# Shaping a Minibinder Against a BON Domain-Containing Protein

The target was a BON domain-containing protein from a Burkholderiales bacterium, and its sequence may represent just one domain.

Target sequence: MNQANQLTPTPQKLREIANDIAKEAGISPGQVTIQANGNGGYTATVGGVSHSGSLKEVTDWARAEARRLAEESRSDDYGPGGM

Starting minibinder, 94 residues: SMSEFIRRNKKKALKSPEAFQEFLEDLGVWIGLNGYEPTPEQFKEVNEMIDILIKKYGYKKVFRLLEEAGKVKKFSEFVERLKNFVKEAEKESN

Here is the predicted structure of the unmutated complex.
Amino acid sequence: MNQANQLTPTPQKLREIANDIAKEAGISPGQVTIQANGNGGYTATVGGVSHSGSLKEVTDWARAEARRLAEESRSDDYGPGGM
Amino acid sequence: SMSEFIRRNKKKALKSPEAFQEFLEDLGVWIGLNGYEPTPEQFKEVNEMIDILIKKYGYKKVFRLLEEAGKVKKFSEFVERLKNFVKEAEKESN
């Protein structure tokens, strides 16, 4: 029924990966998204900044960017109540 | 390794055709995240081959074929193994 997309991650699976990245970094799940481009590549978005490439490229980028975003957010209130 | 990832998922993958499709998605993610970096063309070719194999043999046999093909170290070798399986399937068809 569906055309040859057997190994291609579904939007649900990509959302799971994005949510895991956000959770690992300690930022809101809605701040990380990953979408297929239709050309076999992917686009990740973190905090309004996007990067495109292979799945590995965009997930590596998204992890780094999410960590940077989390540190920027926490450095102002990483005091006693920052948890 | 790819074959170890595939084997680890055997119980889940063989529960139903729907579970097998979810396993294939997980395998695609695993491949993408583990540094094989298939090109879009390679991914499309592999997807087409898997579809052919499922239609010919059924998903349970294809699971075993994927596990066997996954014993290689390079994605290009994985692709070549699948091509051979498809050639065997085509001989049996016509």

The target's site centered on a loop from Asn5 to Thr10, which mixed polar groups with the nonpolar Leu7 and Pro9. It also included the helical residues Lys13, Ile17, Leu55 and Thr59, and a second loop at Asn39 and Gly40. The binder faced this surface with helices 2 and 3.

All structures and outcomes here came from computation rather than measurement. Each mutant was made from, and compared with, the best design so far, called the working design. Mutations were always in the binder.

## 1. Glu25 to Met

With Glu25 to Met, the binder was expected to bind more tightly. On helix 2, the glutamate had rested against the target's Thr10. Methionine spread across the target's Thr8, Pro9, Thr10 and Lys13, and its backbone hydrogen-bonded to that of Gln6. A flexible, nonpolar chain probably suited the proline ring and the carbon atoms around it. Met25 was carried forward.

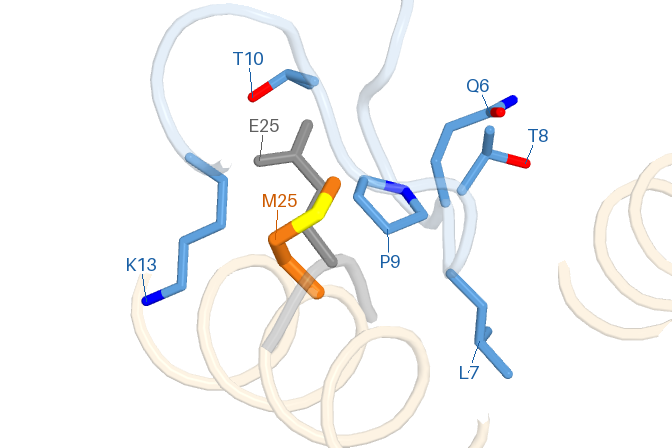
Glu25 to Met, with the old side chain gray, the new one orange, and target residues Gln6 through Thr10 and Lys13 blue. Dashes in these pictures mark polar contacts in a single prediction; a bond that most other predictions lack is treated as absent in the text.

## 2. Leu33 to Asp and Phe43 to Leu

When introduced together, Leu33 to Asp and Phe43 to Leu greatly impaired predicted binding. Leu33, on helix 2, had touched the target's Leu55 and Thr59, while Phe43, on helix 3, had touched its Leu7 and Pro9. The mutant could not be placed reliably on the target. A charge beside the target's Leu55 may have been costly, but this pair could not separate the two effects. Neither mutation was kept.

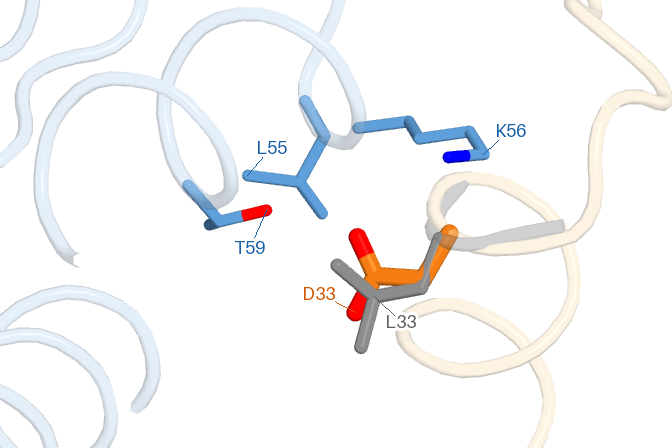
Leu33 to Asp, with the mutant laid onto the earlier design's pose, beside target Leu55, Lys56 and Thr59.

## 3. Leu33 to Gln and Val46 to Met

Taken together, Leu33 to Gln and Val46 to Met appeared to disfavor modelled binding. Gln33 still reached the target's Leu55 but no longer its Thr59. On helix 3, Met46 lay against the target's Leu7, as valine had. The lost contact hinted that a polar amide replaced leucine poorly, although the larger residue at 46 could also have contributed. Both were discarded.

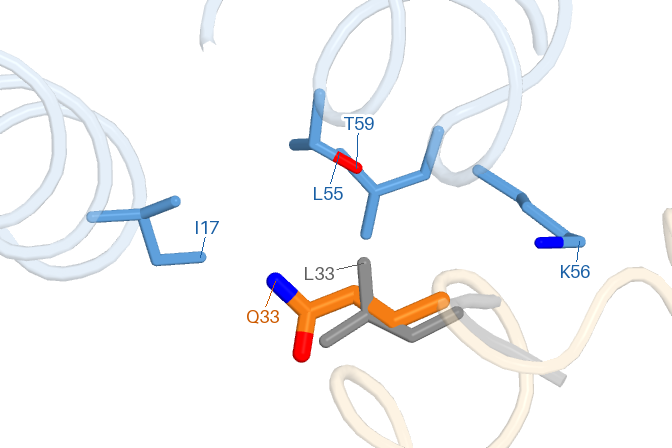
Leu33 to Gln beside target Ile17, Leu55, Lys56 and Thr59.

## 4. Gly32 to Met

Gly32 to Met was predicted to make the binder bind better. This helix 2 glycine had formed a backbone hydrogen bond with the target's Lys56. Methionine instead lay against the target's Pro9 and Leu55, bridging loop and helix. That nonpolar contact presumably outweighed the losses elsewhere, as Met25 left the target's Thr8 and the binder's Pro40 left the target's Gly40. Met32 joined Met25 in the working design.

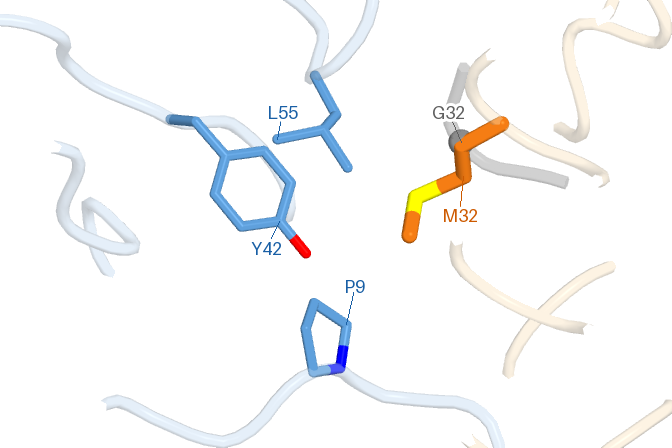
Gly32 to Met beside target Pro9, Tyr42 and Leu55.

## 5. Leu24 to Tyr

Introducing Leu24 to Tyr sharply lowered predicted affinity. Leu24, on helix 2, had sat against the target's Gln6 and Leu7. With tyrosine, no dependable arrangement of the complex emerged, so its contacts were unknown. The large, rigid ring may have needed more room than the loop allowed. Leucine stayed.

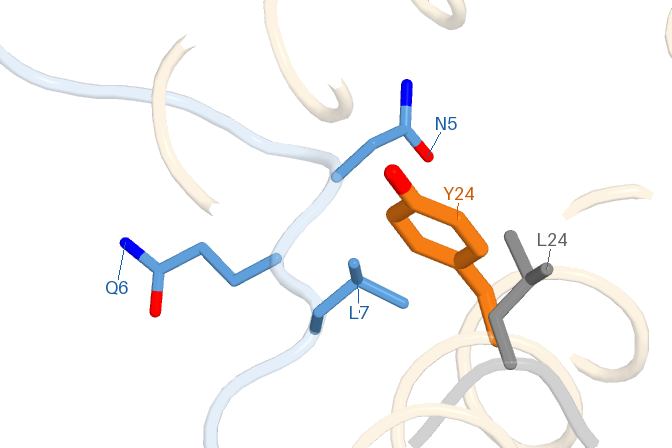
Leu24 to Tyr beside target Asn5, Gln6 and Leu7.

## 6. Leu24 to Ile

With Leu24 to Ile, the binder was expected to bind less tightly. Isoleucine touched the same target residues, Gln6 and Leu7. On binder helix 3, however, Asn47 lost its hydrogen bond to the target's Thr8, and Ile50 lost contact with Leu7 while Val46 gained it. Isoleucine branches closer to the backbone than leucine does, so shape, as well as size, seemed to matter here. The mutation was dropped.

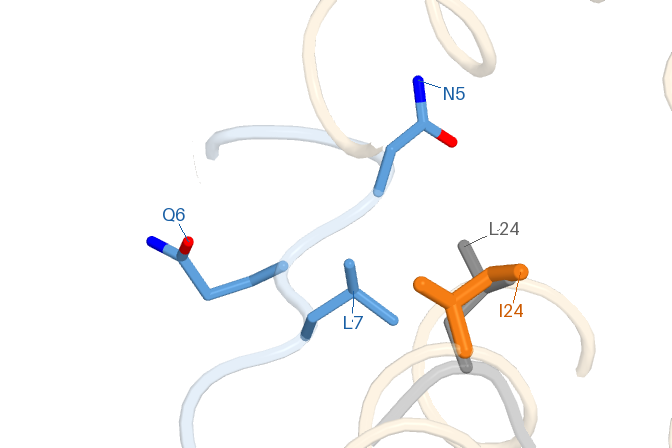
Leu24 to Ile beside target Asn5, Gln6 and Leu7.

## 7. Asn47 to Gln

Taken on its own, Asn47 to Gln appeared to disfavor computed binding. From helix 3, Asn47 had hydrogen-bonded to the target's backbone at Ala4, Gln6 and Leu7, and also to its Thr8. Glutamine merely leaned on the target's Asn5 and Leu7. The binder's Leu24 also lost Leu7, and its Val29 lost the target's Lys13 and Ile17. The extra methylene probably carried the amide past its partners, since hydrogen bonds depend on distance and angle. Asn47 was retained.

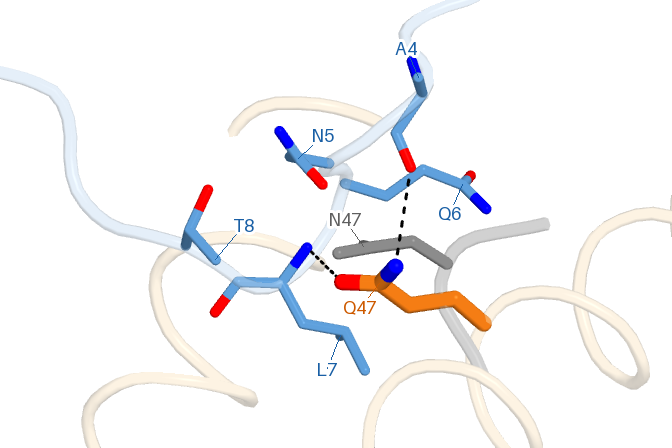
Asn47 to Gln beside target residues Ala4 through Thr8.

## 8. Leu33 to Phe

Leu33 to Phe was predicted to make the binder bind far worse. Leucine had contacted the target's Leu55, Lys56 and Thr59. Phenylalanine kept Leu55 and Thr59 but lost Lys56, and the binder's Asn47 lost its bond to the target's Ala4 backbone. Being nonpolar was apparently not enough, and a flat ring may have fitted this helical surface poorly. Leu33 remained.

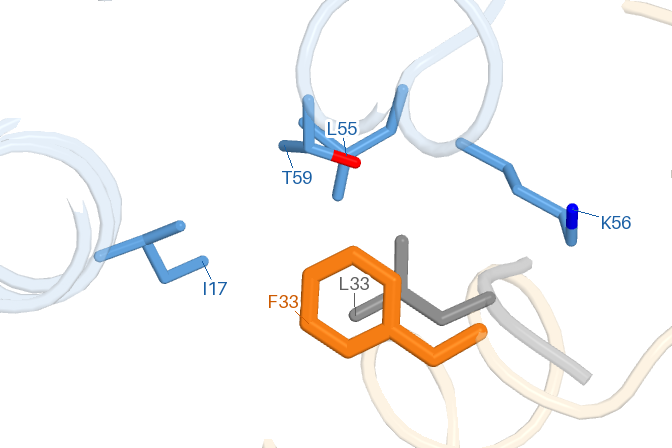
Leu33 to Phe beside target Ile17, Leu55, Lys56 and Thr59.

## 9. Val29 to Ala

Introducing Val29 to Ala greatly lowered predicted affinity. From helix 2, valine had reached the target's Pro9, Lys13 and Ile17, whereas alanine reached only Lys13. Shortening the side chain removed its nonpolar partners and probably left a gap between the target's loop and helix. The working design kept valine.

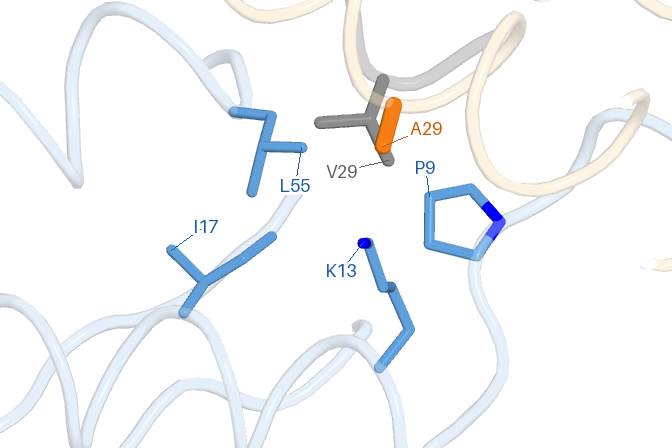
Val29 to Ala beside target Pro9, Lys13, Ile17 and Leu55.

## 10. Leu33 to Lys

With Leu33 to Lys, the binder was expected to bind much less tightly. Leucine had covered the target's Leu55, Lys56 and Thr59, but the mutant's position was too uncertain to assign contacts. A positive charge may have been unwelcome beside Leu55 and Lys56. Together with the earlier replacements, this suggested a need for both leucine's shape and its nonpolar character. Lysine was rejected.

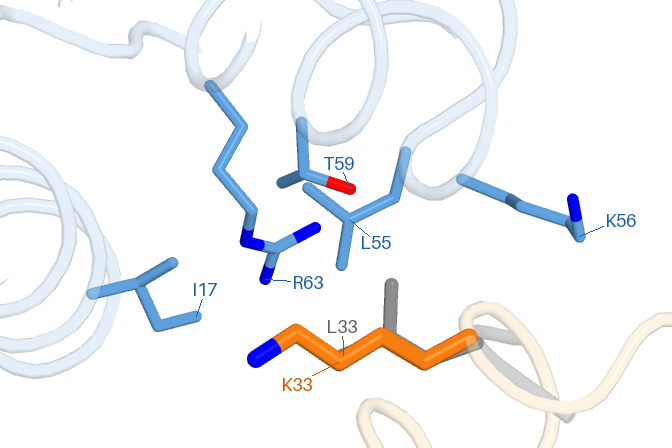
Leu33 to Lys beside target Ile17, Leu55, Lys56, Thr59 and Arg63.

## 11. Met25 to Glu

When introduced into the working design, Met25 to Glu impaired predicted binding. The restored glutamate still touched the target's Pro9, Thr10 and Lys13, and even hydrogen-bonded to Thr10. However, the backbone bond to the target's Gln6 disappeared, as did the bond from the binder's Asn47 to the target's Ala4. The new hydrogen bonds may not have repaid the cost of stripping water from a carboxylate. Met25 stayed.

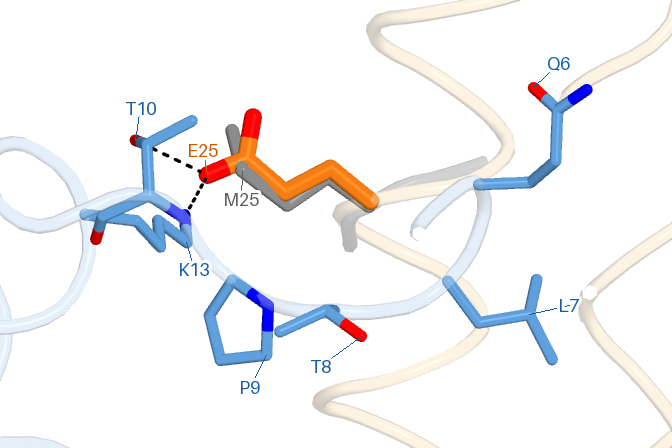
Met25 to Glu beside target residues Gln6 through Thr10 and Lys13.

## 12. Pro40 to Val and Phe43 to Leu

Taken together, Pro40 to Val and Phe43 to Leu appeared to favor modelled binding strongly. Both lay on helix 3. Pro40 had made no lasting contact in the working design, whereas Val40 met the target's Gly40. Leu43 preserved phenylalanine's contact with the target's Leu7 and added a backbone hydrogen bond to its Asn5.

Elsewhere, the binder's Gln21 gained a hydrogen bond to the target's Gln6, while Met32 and Val46 reached the target's Thr8 and Leu7, respectively. Val29 lost the target's Lys13 and Ile17, and Asn47 its bond to Ala4. Replacing a rigid proline and a bulky ring may have let helix 3 settle differently against the loops, though neither mutation could be credited alone. The result also made Asp33 the likelier problem in mutant 2. Val40 and Leu43 were both carried forward.

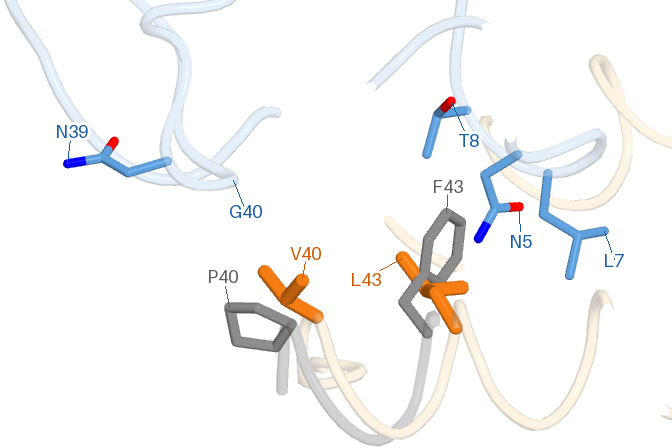
Pro40 to Val and Phe43 to Leu beside target Asn5, Leu7, Thr8, Asn39 and Gly40.

## 13. Met32 to Glu

Met32 to Glu was predicted to make the binder bind far worse. Methionine had by then contacted the target's Thr8, Pro9, Tyr42 and Leu55, of which glutamate kept only Leu55. The binder's Gln21 and Leu43 also lost their hold on the target loop. A shorter, negatively charged side chain probably suited this largely nonpolar patch poorly. Methionine was retained.

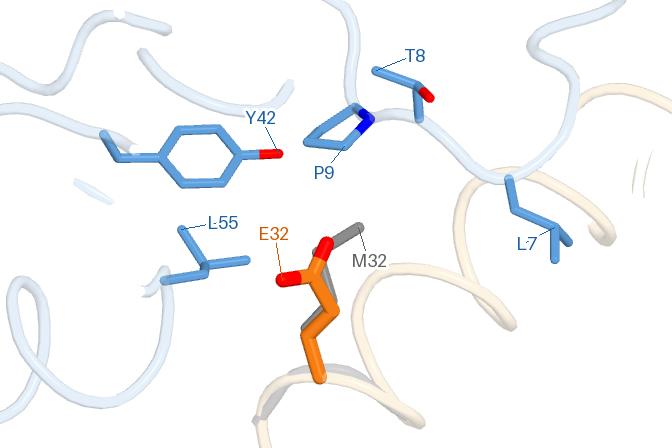
Met32 to Glu beside target Leu7, Thr8, Pro9, Tyr42 and Leu55.

## 14. Met32 to Arg

Introducing Met32 to Arg left predicted affinity about the same. Of methionine's target partners, arginine also kept only Leu55, but it added a hydrogen bond to the target's Leu7 backbone. As with glutamate, the binder's Gln21 and Leu43 lost hydrogen bonds while Asn47 regained the target's Ala4. Arginine's length and ability to donate hydrogen bonds may have compensated, so charge alone did not appear disqualifying. With no clear gain, Met32 stayed.

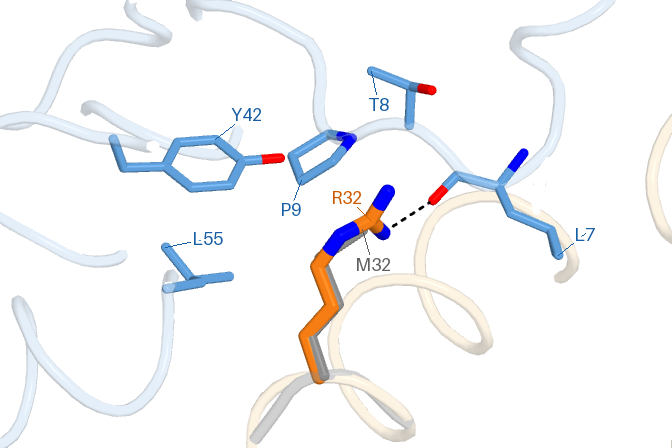
Met32 to Arg beside target Leu7, Thr8, Pro9, Tyr42 and Leu55.

## 15. Gln21 to Leu

With Gln21 to Leu, the binder was expected to bind much less tightly. Gln21, on helix 2, had hydrogen-bonded to the target's Gln6. Leucine, whose side chain cannot form such bonds, only grazed it. The binder's Met32, Leu43 and Ile50 also lost contacts with the target's Thr8, Asn5 and Leu7, respectively, suggesting that the amide had helped position the loop. The mutation was discarded.

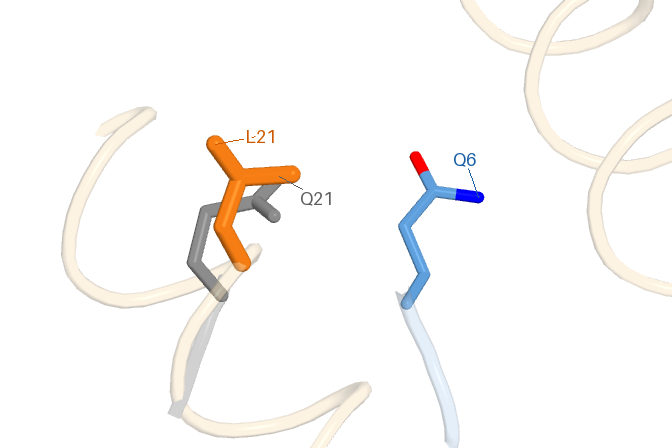
Gln21 to Leu beside target Gln6.

## 16. Gln21 to Asn

When introduced into the working design, Gln21 to Asn severely impaired predicted binding. Asparagine preserved the amide but scarcely reached the target's Gln6, and the hydrogen bond vanished. So did those from the binder's Leu43 and Asn47 to the target's Asn5 and Gln6. Read alongside the leucine mutant, this implied that position 21 needed both polarity and reach. Gln21 remained.

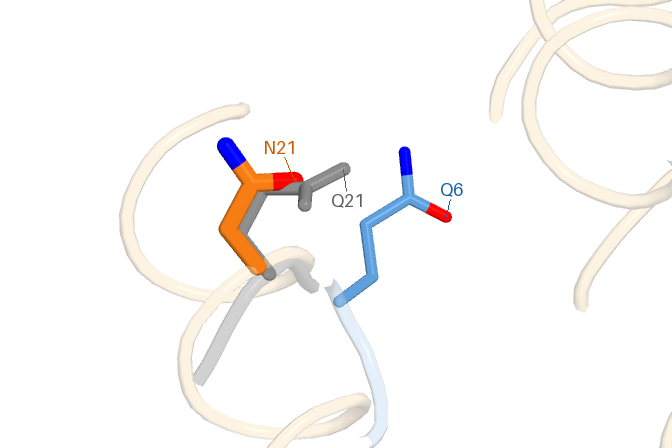
Gln21 to Asn beside target Gln6.

## 17. Met25 to Ile

Taken on its own, Met25 to Ile appeared to disfavor computed binding strongly. Isoleucine kept the backbone bond to the target's Gln6 and the contacts with its Thr10 and Lys13, but missed Pro9. The binder's Met32, Leu43 and Asn47 also lost loop contacts, although Val29 and Asn47 gained others. Methionine's advantage therefore probably depended on its long, unbranched shape as well as its nonpolar character. Isoleucine was not kept.

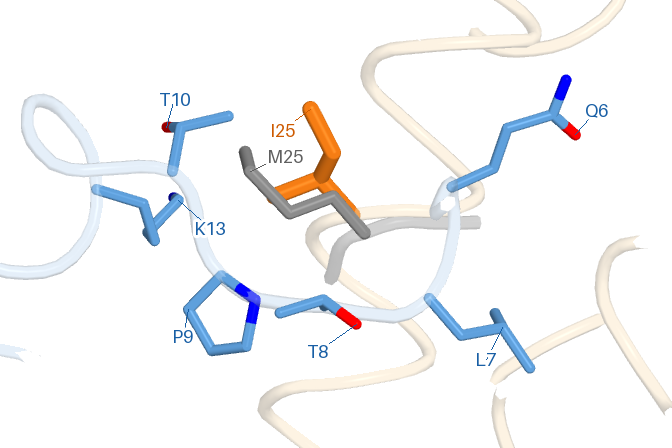
Met25 to Ile beside target residues Gln6 through Thr10 and Lys13.

## The resulting design

The best design overall was mutant 12, which carried Glu25 to Met, Gly32 to Met, Pro40 to Val and Phe43 to Leu. It was predicted to bind far better than the starting design, and its interface was modelled with confidence.

Final sequence: SMSEFIRRNKKKALKSPEAFQEFLMDLGVWIMLNGYEPTVEQLKEVNEMIDILIKKYGYKKVFRLLEEAGKVKKFSEFVERLKNFVKEAEKESN

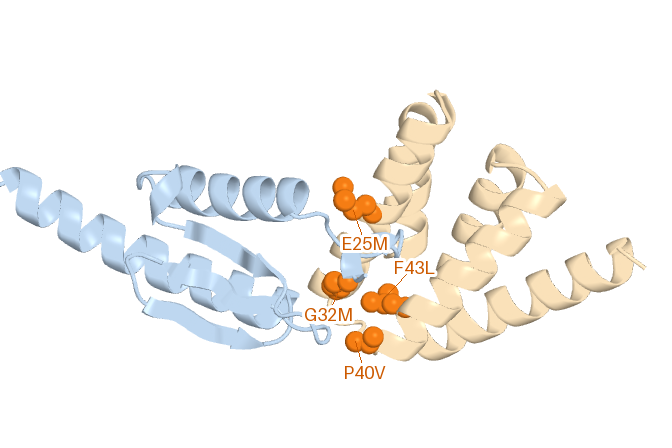
The whole final complex, with the target pale blue, the binder pale orange, and side chains that differ from the start as orange spheres.

## What the predictions favored

The predictions favored a binder that held the target's Asn5 to Thr10 loop with both hydrogen bonds and nonpolar contacts. The binder's Gln21, Asn47 and Asp51 bonded to the target's Gln6, and amide length appeared important, with glutamine preferred at 21 and asparagine at 47. Asp51 was never varied, nor was the binder's Asp26, which formed a salt bridge with the target's Lys13.

Long, flexible side chains were favored near the target's Pro9: methionine at binder positions 25 and 32, with arginine about equal at 32. Leucine was preferred at 24, beside the target's Gln6, and at 33, beside its Leu55, while valine was preferred at 29. The binder's Val40 and Leu43 were favored as a pair, with Leu43 joining Val46 and Ile50 around the target's Leu7.

The predictions argued against aromatic rings at 24 or 33, isoleucine at 24 or 25, alanine at 29, glutamate at 25 or 32, and lysine at 33. Aspartate and glutamine at 33 also looked unfavorable, though each was tried only alongside another mutation.